Researcher: A phenylalanine sits midway along the target strand where the binder docks. The target is UPF0336 protein E6Q90_15155 from Actinomycetota, possibly just one domain of it, and the design is an 84-residue minibinder.

Target sequence: MTINPDYIGKAYPTSAPYLVGREKVREFATAIGDFSPASHDVEAARALGYPDLVAPPTFGFVLSIRAMALAMFDPQVGLDYARVVHGEQSFEFSRALVAGDEVVVDARIEAIDSTGRNEFMTVRADISSVAGEPICTTRSVLVVRGTGAAA

Starting binder: MIIKITRKPNEVILESEFGTVTLRKLPGGKYEIRFKQSLDEKVIERFGSFPFRSYKAYLGERVNESFRELFRARREELERLLKQ

Predicted starting complex, target first:
């Protein structure tokens, strides 16, 4: 296995606080073709019981992409970027992200394992409010293909 | 791009040419979205190594539409309780 499993549990510094902005939510929603009123019109979001614009669920990647990059490009870990595939991405929400949320991201390498010729590194990012309320746990599974010797 | 949508009481599965998206209701009002890319070499050559970032526009819309359908019953249940 070319990824050193001693890096399981390696944590990265907590991110600076990020404010989920109304215009960022609208721009993200437009860019993905999501014209649901809850992500574009504050009154529509409030009519559905949200305090403000609802970030589309995939907006969580905007917040976790730095976490994935920190581990993927970590020189100590030494991934072979030419062989990396983003094999899985998951978001587990305790509640939706909404405009006005001020959040931090805590990233760590959660798992390193192998199956067949592939190696797998799971990067976990915990998104919480600055007050400590859990909002979303994300996991990016990076697959390093073809690490086994060819015939 | 989307080949098949399977809808269950607590789950929606969107199957596509490059992978599968699963939306799940979890206990306690939580929910999960999971994207899994096919590791087939021909799929990777066609759709790239980081397809989530490359296809987010159209995949995100379908995911978000299915997410809203899955959670529509939450609003209806709340309205029913308020009428008691």
């Amino acid at each position: 296995m070319t990824i050193n499993p001693d890096y399981i549990g390696k944590a990265y510094p907590t991110s600076a606080p990020y404010l989920v902005g109304r215009e960022k939510v609208r721009e993200f929603a437009t860019a993905i073709g999501d014209f649901s009123p809850a992500s574009h019109d504050v009154e529509a979001a409030r009519a559905l019981g949200y305090p403000d614009l609802v970030a589309p669920p995939t907006f969580g990647f905007v917040l976790s992409i730095r976490a994935m990059a920190l581990a993927m490009f970590d020189p100590q870990v030494g991934l072979d970027y030419a062989r990396v595939v983003h094999g899985e991405q998951s978001f587990e929400f305790s509640r939706a992200l909404v405009a006005g949320d001020e959040v931090v991201v805590d990233a760590r390498i959660e798992a390193i394992d192998s199956t067949g010729r592939n190696e797998f590194m799971t990067v976990r990012a915990d998104i919480s409010s600055v007050a400590g309320e859990p909002i979303c746990t994300t996991r990016s599974v990076l697959v390093v293909r073809g690490t086994g010797a060819a015939a | 791009m989307i080949i098949k949508i399977t809808r269950k009481p607590n789950e929606v599965i969107l199957e596509s040419e490059f992978g599968t998206v699963t939306l799940r209701k979890l206990p306690g009002g939580k929910y999960e979205i999971r994207f899994k890319q096919s590791l087939d070499e021909k799929v990777i050559e066609r759709f790239g190594s980081f397809p989530f970032r490359s296809y987010k526009a159209y995949l995100g819309e379908r995911v978000n539409e299915s997410f809203r359908e899955l959670f529509r019953a939450r609003r209806e249940e709340l309205e029913r309780l308020l009428k008691q």

How do they meet?

Modeller: Every structure and outcome here is a computed prediction, not a measurement. That phenylalanine is the target's Phe91. The binder's fourth strand runs alongside it, making backbone hydrogen bonds to target Gly87, Gln89, Phe91 and Phe93. Binder helices reach target Val85 and Arg145 in one area, and Asp34 and Pro57 in another.

Researcher: What does the swap P51A do, in the binder's second helix?

Modeller: It is predicted to stabilize the complex and becomes the working design. Neither residue holds a steady contact, but binder Phe35 gains packing on target Gln89, and binder Leu39 on target Val85. Alanine may simply suit this helix better than proline.

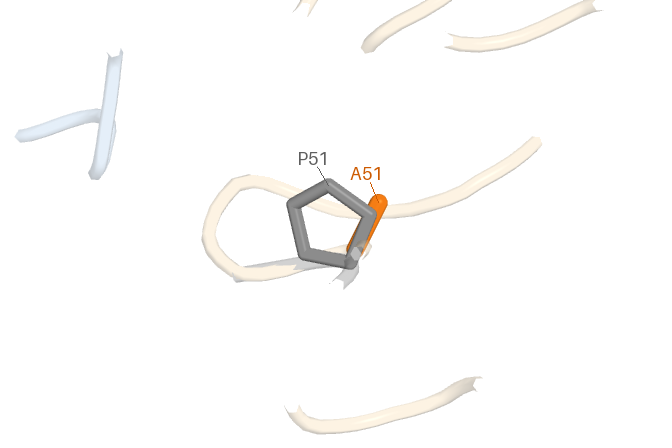
P51A, with no target residue near enough to draw; close-ups show old side chains in gray, new ones in orange and target residues in blue. The close-ups each come from a single predicted structure, whose polar contacts are dashed; a bond that most other predictions lack is treated as absent in the text.

Researcher: What about F35L/G60F?

Modeller: Predicted affinity is lower, so the working design stays. On the pairing strand, binder Phe35 lies against target Thr58, Gln89 and Phe91. Leucine keeps the backbone bond but packs only against Phe91. The binder's new loop residue Phe60 finds no lasting partner, and the pose moves. Either swap could be responsible.

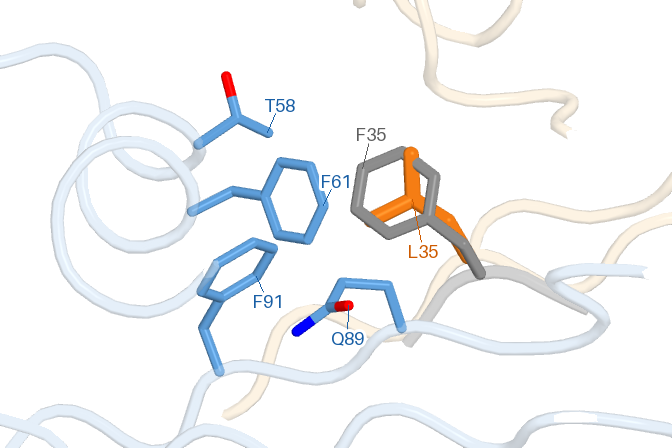
F35L beside target Thr58, Phe61, Gln89 and Phe91.

Researcher: And Y31H/F35L/K36R, all on that strand?

Modeller: This variant is far inferior by the score and is dropped. Binder His31 keeps the backbone bond to target Phe93 but loses tyrosine's packing there, while Leu35 again loses target Thr58 and Gln89. Binder Arg36 and Lys30 form salt bridges with target Glu88 and Glu92 in a shifted pose, which apparently cannot make up for the lost aromatic packing.

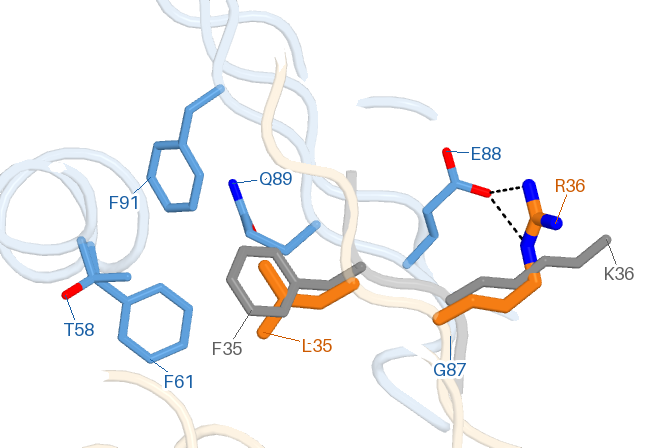
F35L and K36R near target Thr58, Glu88, Gln89 and Phe91.

Researcher: How does K56Y/F67V fare?

Modeller: The pair is expected to hurt and is not kept. Binder Lys56 only grazes target Ile32, whereas tyrosine rests on target Thr58 and Phe61. Binder Val67 still meets target Pro57, as phenylalanine does. The contacts don't explain the decline, though the smaller valine might leave the binder's third helix less well packed.

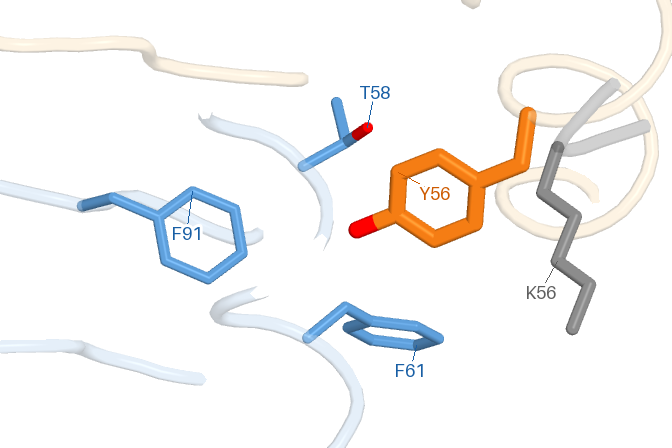
K56Y with target Thr58, Phe61 and Phe91.

Researcher: What happens with F35L alone?

Modeller: It is predicted to destabilize the complex, so binder Phe35 stays. Leucine retains target Gln89 and Phe91 this time, but misses Thr58, as in both earlier variants containing it. I infer that the larger ring is needed to span the space between the target's strand and its neighbouring helix.

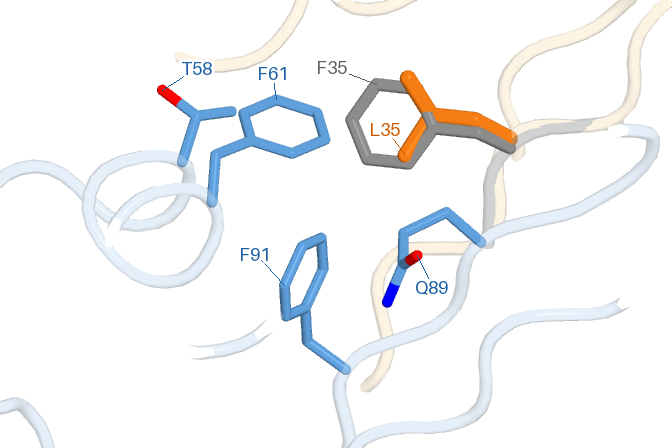
F35L among target Thr58, Phe61, Gln89 and Phe91.

Researcher: And K30W, at the start of the pairing strand?

Modeller: Predicted affinity is much lower, and the swap is discarded. Binder Lys30 lies along target Phe93 and Ser94; tryptophan lies on Glu92 and Phe93 and gives up Ser94. A rigid, bulky ring may fit this partly polar edge poorly compared with a flexible, charged chain.

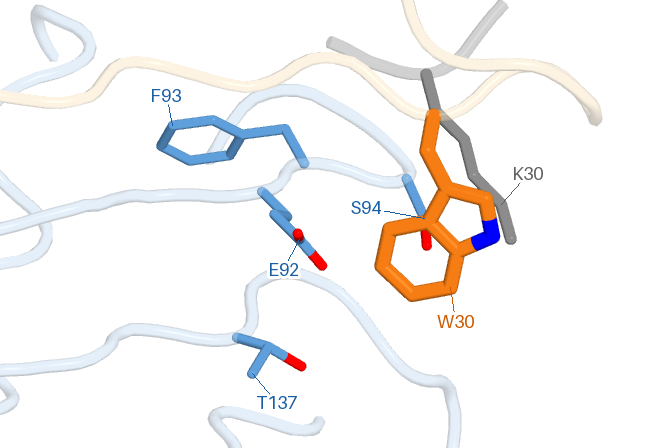
K30W near target Glu92, Phe93, Ser94 and Thr137.

Researcher: What does L39E do, in the loop after that strand?

Modeller: It is expected to hurt badly, so leucine stays. Binder Leu39 covers target Val85 and Val143 and has a backbone hydrogen bond to Arg145. Glutamate holds none of these, and binder Ser49 loses its backbone bond to target His86. Despite the nearby arginine, a charge seems ill suited to this valine patch.

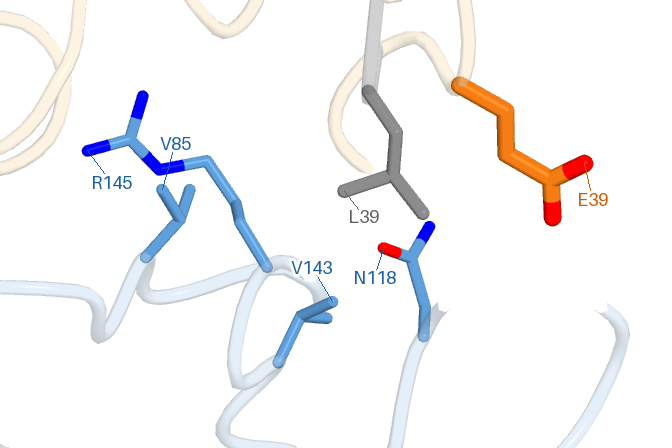
L39E facing target Val85, Asn118, Val143 and Arg145.

Researcher: How about E41D, in the binder's first helix?

Modeller: It is inferior by the score and is left out. Both acids form a salt bridge with target Arg145, although binder Phe35 loses its packing on target Gln89. The shorter aspartate may constrain the geometry or favor the helix less, but the contacts give no firm answer.

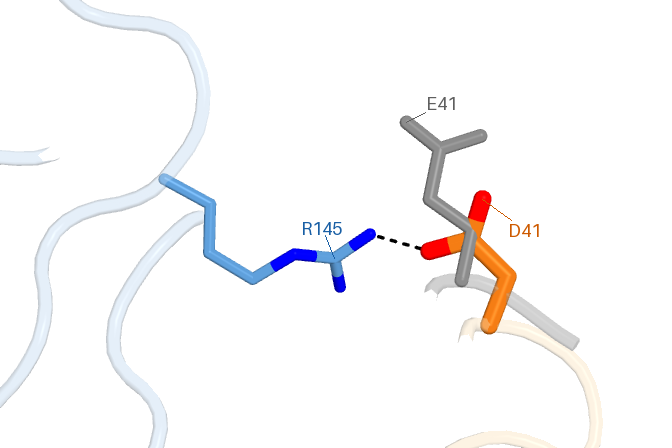
E41D and target Arg145.

Researcher: What comes of G29T/K30L/I44E?

Modeller: The variant is far inferior by the score and is set aside. It has no reliable predicted placement, so new contacts cannot be read. In the working design, binder Gly29 brushes target Ser94, Lys30 lies on Phe93 and Ser94, and Ile44 rests on Val85 and Arg145. Putting a charge against Val85 is one plausible cause, but the swaps cannot be separated.

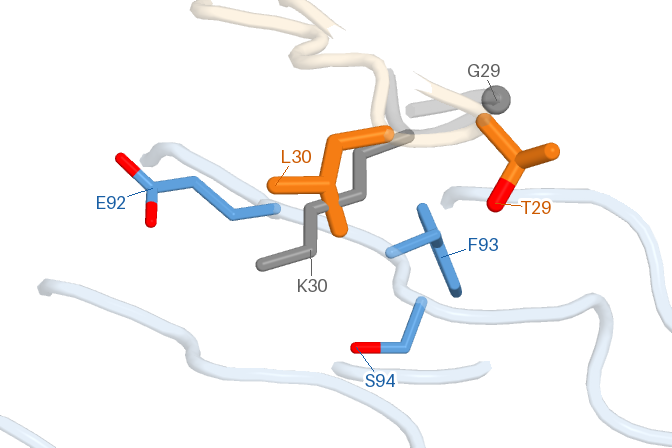
K30L and G29T beside target Glu92, Phe93 and Ser94.

Researcher: And E32S/I33V/R74M?

Modeller: Predicted affinity is higher, making this the working design. Binder Ser32, like the glutamate, only skims the target strand. Binder Val33 keeps isoleucine's contact with target Pro57 and backbone bond to Phe91, and also packs against Phe91. In the third helix, Met74 reaches target Pro57, where arginine has no steady partner.

The pose shifts too: binder Ala51 meets target Phe61 and binder Ser54 meets target Phe28 and Thr58, while binder Leu39 leaves the valines. Better nonpolar cover around Pro57 may contribute, but no single swap can take the credit.

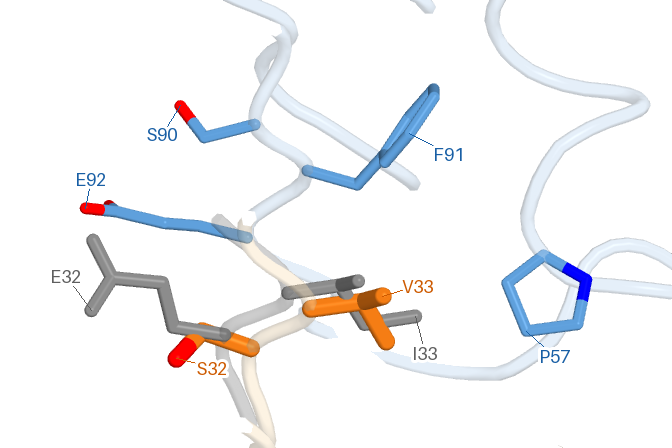
I33V and E32S near target Pro57, Ser90, Phe91 and Glu92.

Researcher: What does K30R do?

Modeller: The score is essentially unchanged, and lysine stays. Binder Arg30 keeps the contact with target Ser94 and adds a salt bridge to Glu92, perhaps too exposed to water to matter much. Both flexible, positive side chains fit here, unlike tryptophan.

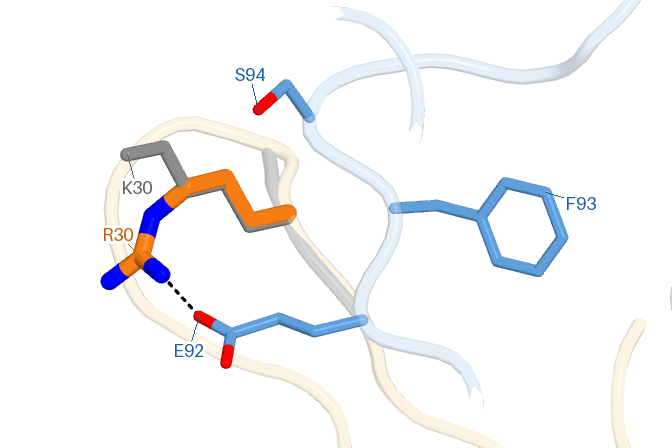
K30R with target Glu92, Phe93 and Ser94.

Researcher: And S32E/V33I/Y58F?

Modeller: Predicted affinity is about level, so the working design stands. Binder Glu32 still only skims the target, and Ile33 matches valine's contacts. Binder Phe58 loses tyrosine's hydrogen bond to target Tyr18 and its contact with Phe28, but packs against Tyr18, Lys24, Phe59 and Val62. Reversing the two strand swaps at no evident cost hints that Met74 matters, although Y58F clouds that comparison.

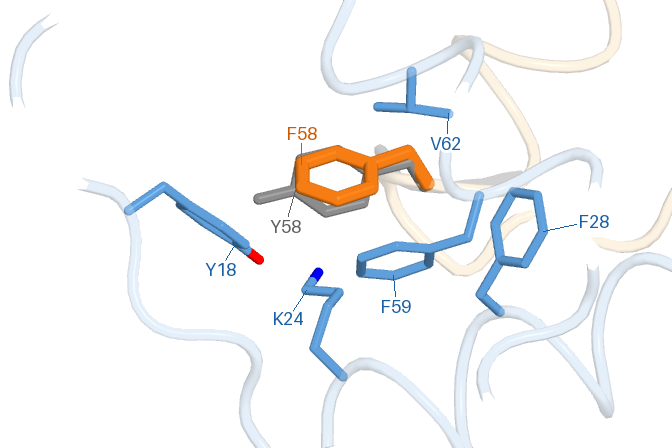
Y58F among target Tyr18, Lys24, Phe28, Phe59 and Val62.

Researcher: What about S54T/Y55L, in the binder's second helix?

Modeller: This pair is superior by the score and is carried forward. Binder Ser54 touches target Phe28 and hydrogen-bonds to Thr58; threonine gives up that bond and nestles against Phe28, Phe61 and Val62. Binder Leu55 keeps tyrosine's contact with target Ile65 but releases Phe61. Elsewhere, binder Leu39 regains target Val143, and binder Phe50 gains target His86 and Gln89. An added methyl beside a smaller neighbour may seat the helix better on this nonpolar surface.

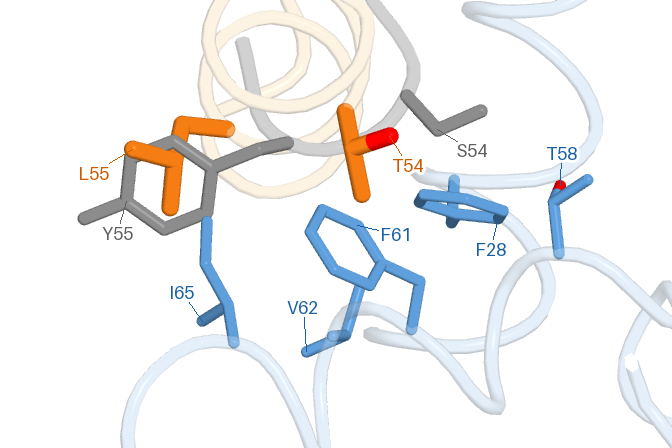
S54T and Y55L against target Phe28, Thr58, Phe61, Val62 and Ile65.

Researcher: How does Y31M/R75N/E79Y come out?

Modeller: It is predicted to destabilize the complex and is not adopted. Binder Met31 keeps the backbone bond to target Phe93 but, like histidine, loses the packing. Binder Asn75 hydrogen-bonds to target Asp34 and Ser36, yet lacks arginine's salt bridge to Asp34 and its reach to Ser39. Binder Tyr79 loses glutamate's hydrogen bond to target Ser36. Any of these losses could contribute.

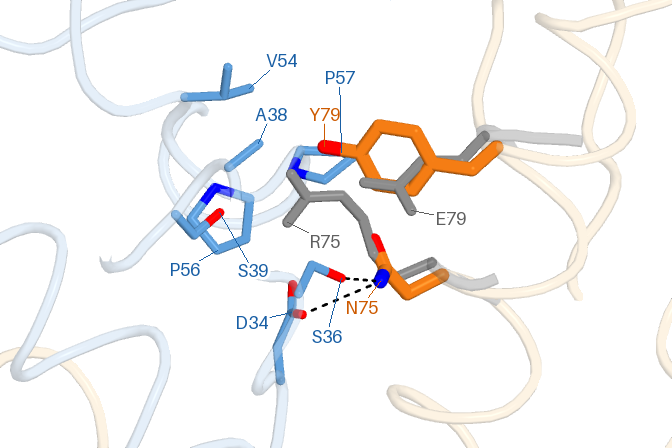
R75N and E79Y near target Asp34, Ser36, Ala38 and Ser39.

Researcher: And R68H/R72L, in the third helix?

Modeller: Together they are expected to hurt, and neither is kept. Binder Arg68 hydrogen-bonds to the backbone of target Thr30 and Ala31. Histidine still lies on Ile32 and Gly33 but bonds only to Ala31. At binder position 72, arginine scarcely meets target Gly33, and leucine has no stable contact.

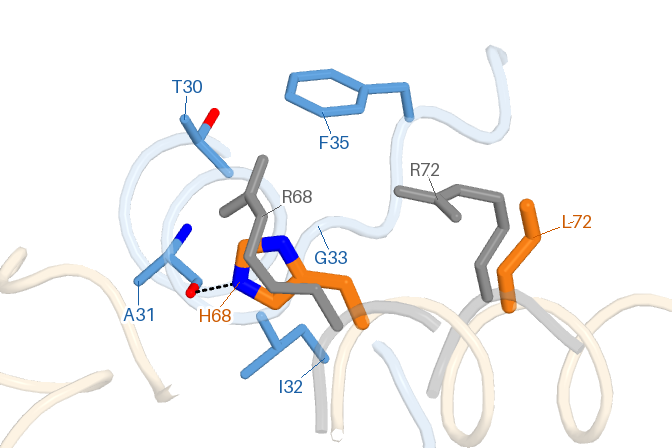
R68H and R72L by target Thr30, Ala31, Ile32 and Gly33.

Researcher: What does R68H do by itself?

Modeller: Predicted affinity is lower, so arginine stays. The bond to target Thr30 disappears again, and this swap is enough for a decline without R72L. Arginine's long, positive side chain probably suits the backbone carbonyls exposed at the end of this target helix.

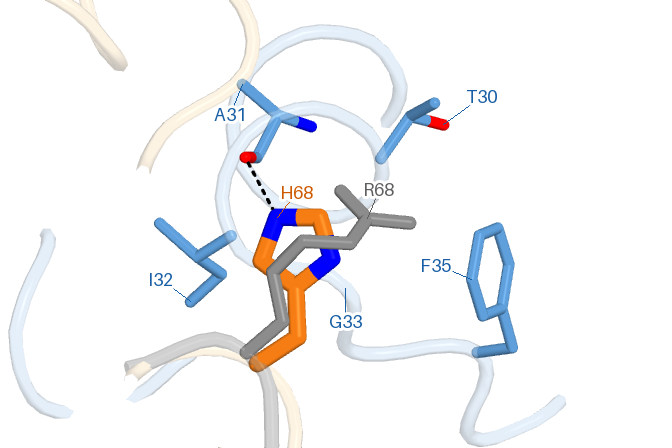
R68H beside target Thr30, Ala31, Ile32 and Gly33.

Researcher: What about L39N/F50Y/E61D?

Modeller: The variant is inferior by the score, leaving the working design as it is. Binder Asn39 loses target Val143, and binder Tyr50 loses phenylalanine's contacts with target Phe61, His86 and Gln89. Binder Asp61, like glutamate, only grazes target Ala31. Added polarity at two packing positions is a likely cause, though neither is isolated.

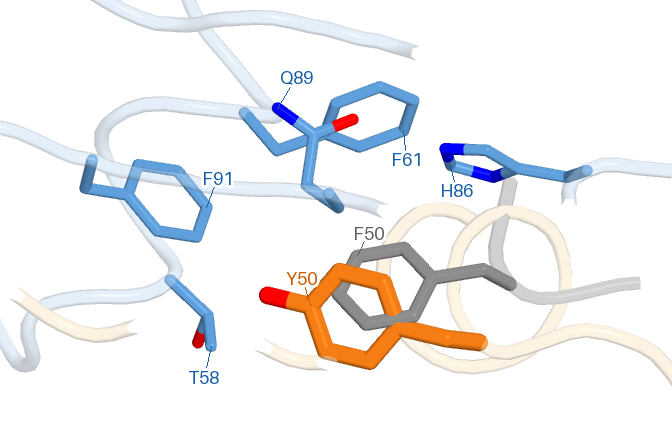
F50Y near target Thr58, Phe61, His86, Gln89 and Phe91.

Researcher: And K83A, near the binder's C-terminus?

Modeller: It makes no appreciable difference to the score and is not retained. Neither side chain engages the target steadily, which fits that result.

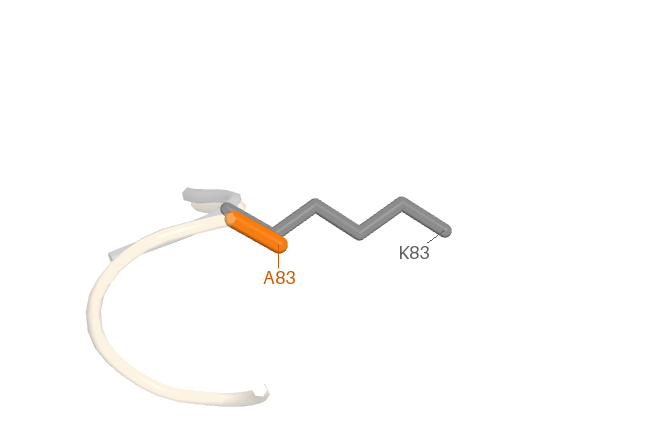
K83A, with no target residue close enough to show.

Researcher: Which design is best overall, and what does this target want?

Modeller: The best combines P51A, E32S/I33V/R74M and S54T/Y55L. It is far superior to the start by the score, and its interface is predicted with confidence.

Final binder: MIIKITRKPNEVILESEFGTVTLRKLPGGKYSVRFKQSLDEKVIERFGSFAFRTLKAYLGERVNESFRELFRAMREELERLLKQ

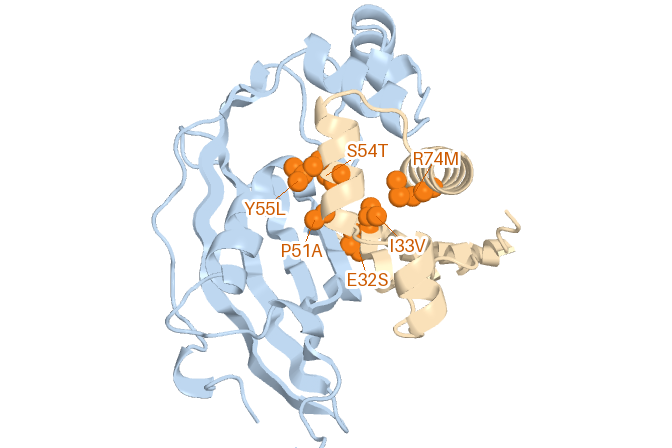
The whole final complex, with the target in pale blue, the binder in pale orange and side chains that differ from the start as orange spheres.

Modeller: The predictions favor a binder strand paired along target Gly87 to Phe93. It carries a phenylalanine at binder position 35, spanning target Thr58 and Phe91, and a flexible positive residue at 30. Tyrosine at 31 and valine or isoleucine at 33 supply further packing, though neither position is tested alone.

Around that strand, they favor nonpolar cover: binder Leu39 and Ile44 over target Val143 and Val85, and binder Met74 on target Pro57. Binder Phe50, Ala51, Thr54 and Leu55 lie across the patch formed by target Phe28, Phe61, Val62 and Ile65, with an aromatic ring at binder position 58 reaching target Tyr18. At the polar rim, they favor arginine at binder position 68 for the target's helix end and, less certainly, at 75 for target Asp34.

On the binder, they argue against proline at 51, tryptophan at 30, a charge at 39, and the shorter side chains tried at 35, 41 and 68. An extra salt bridge at the rim is not, by itself, predicted to improve binding.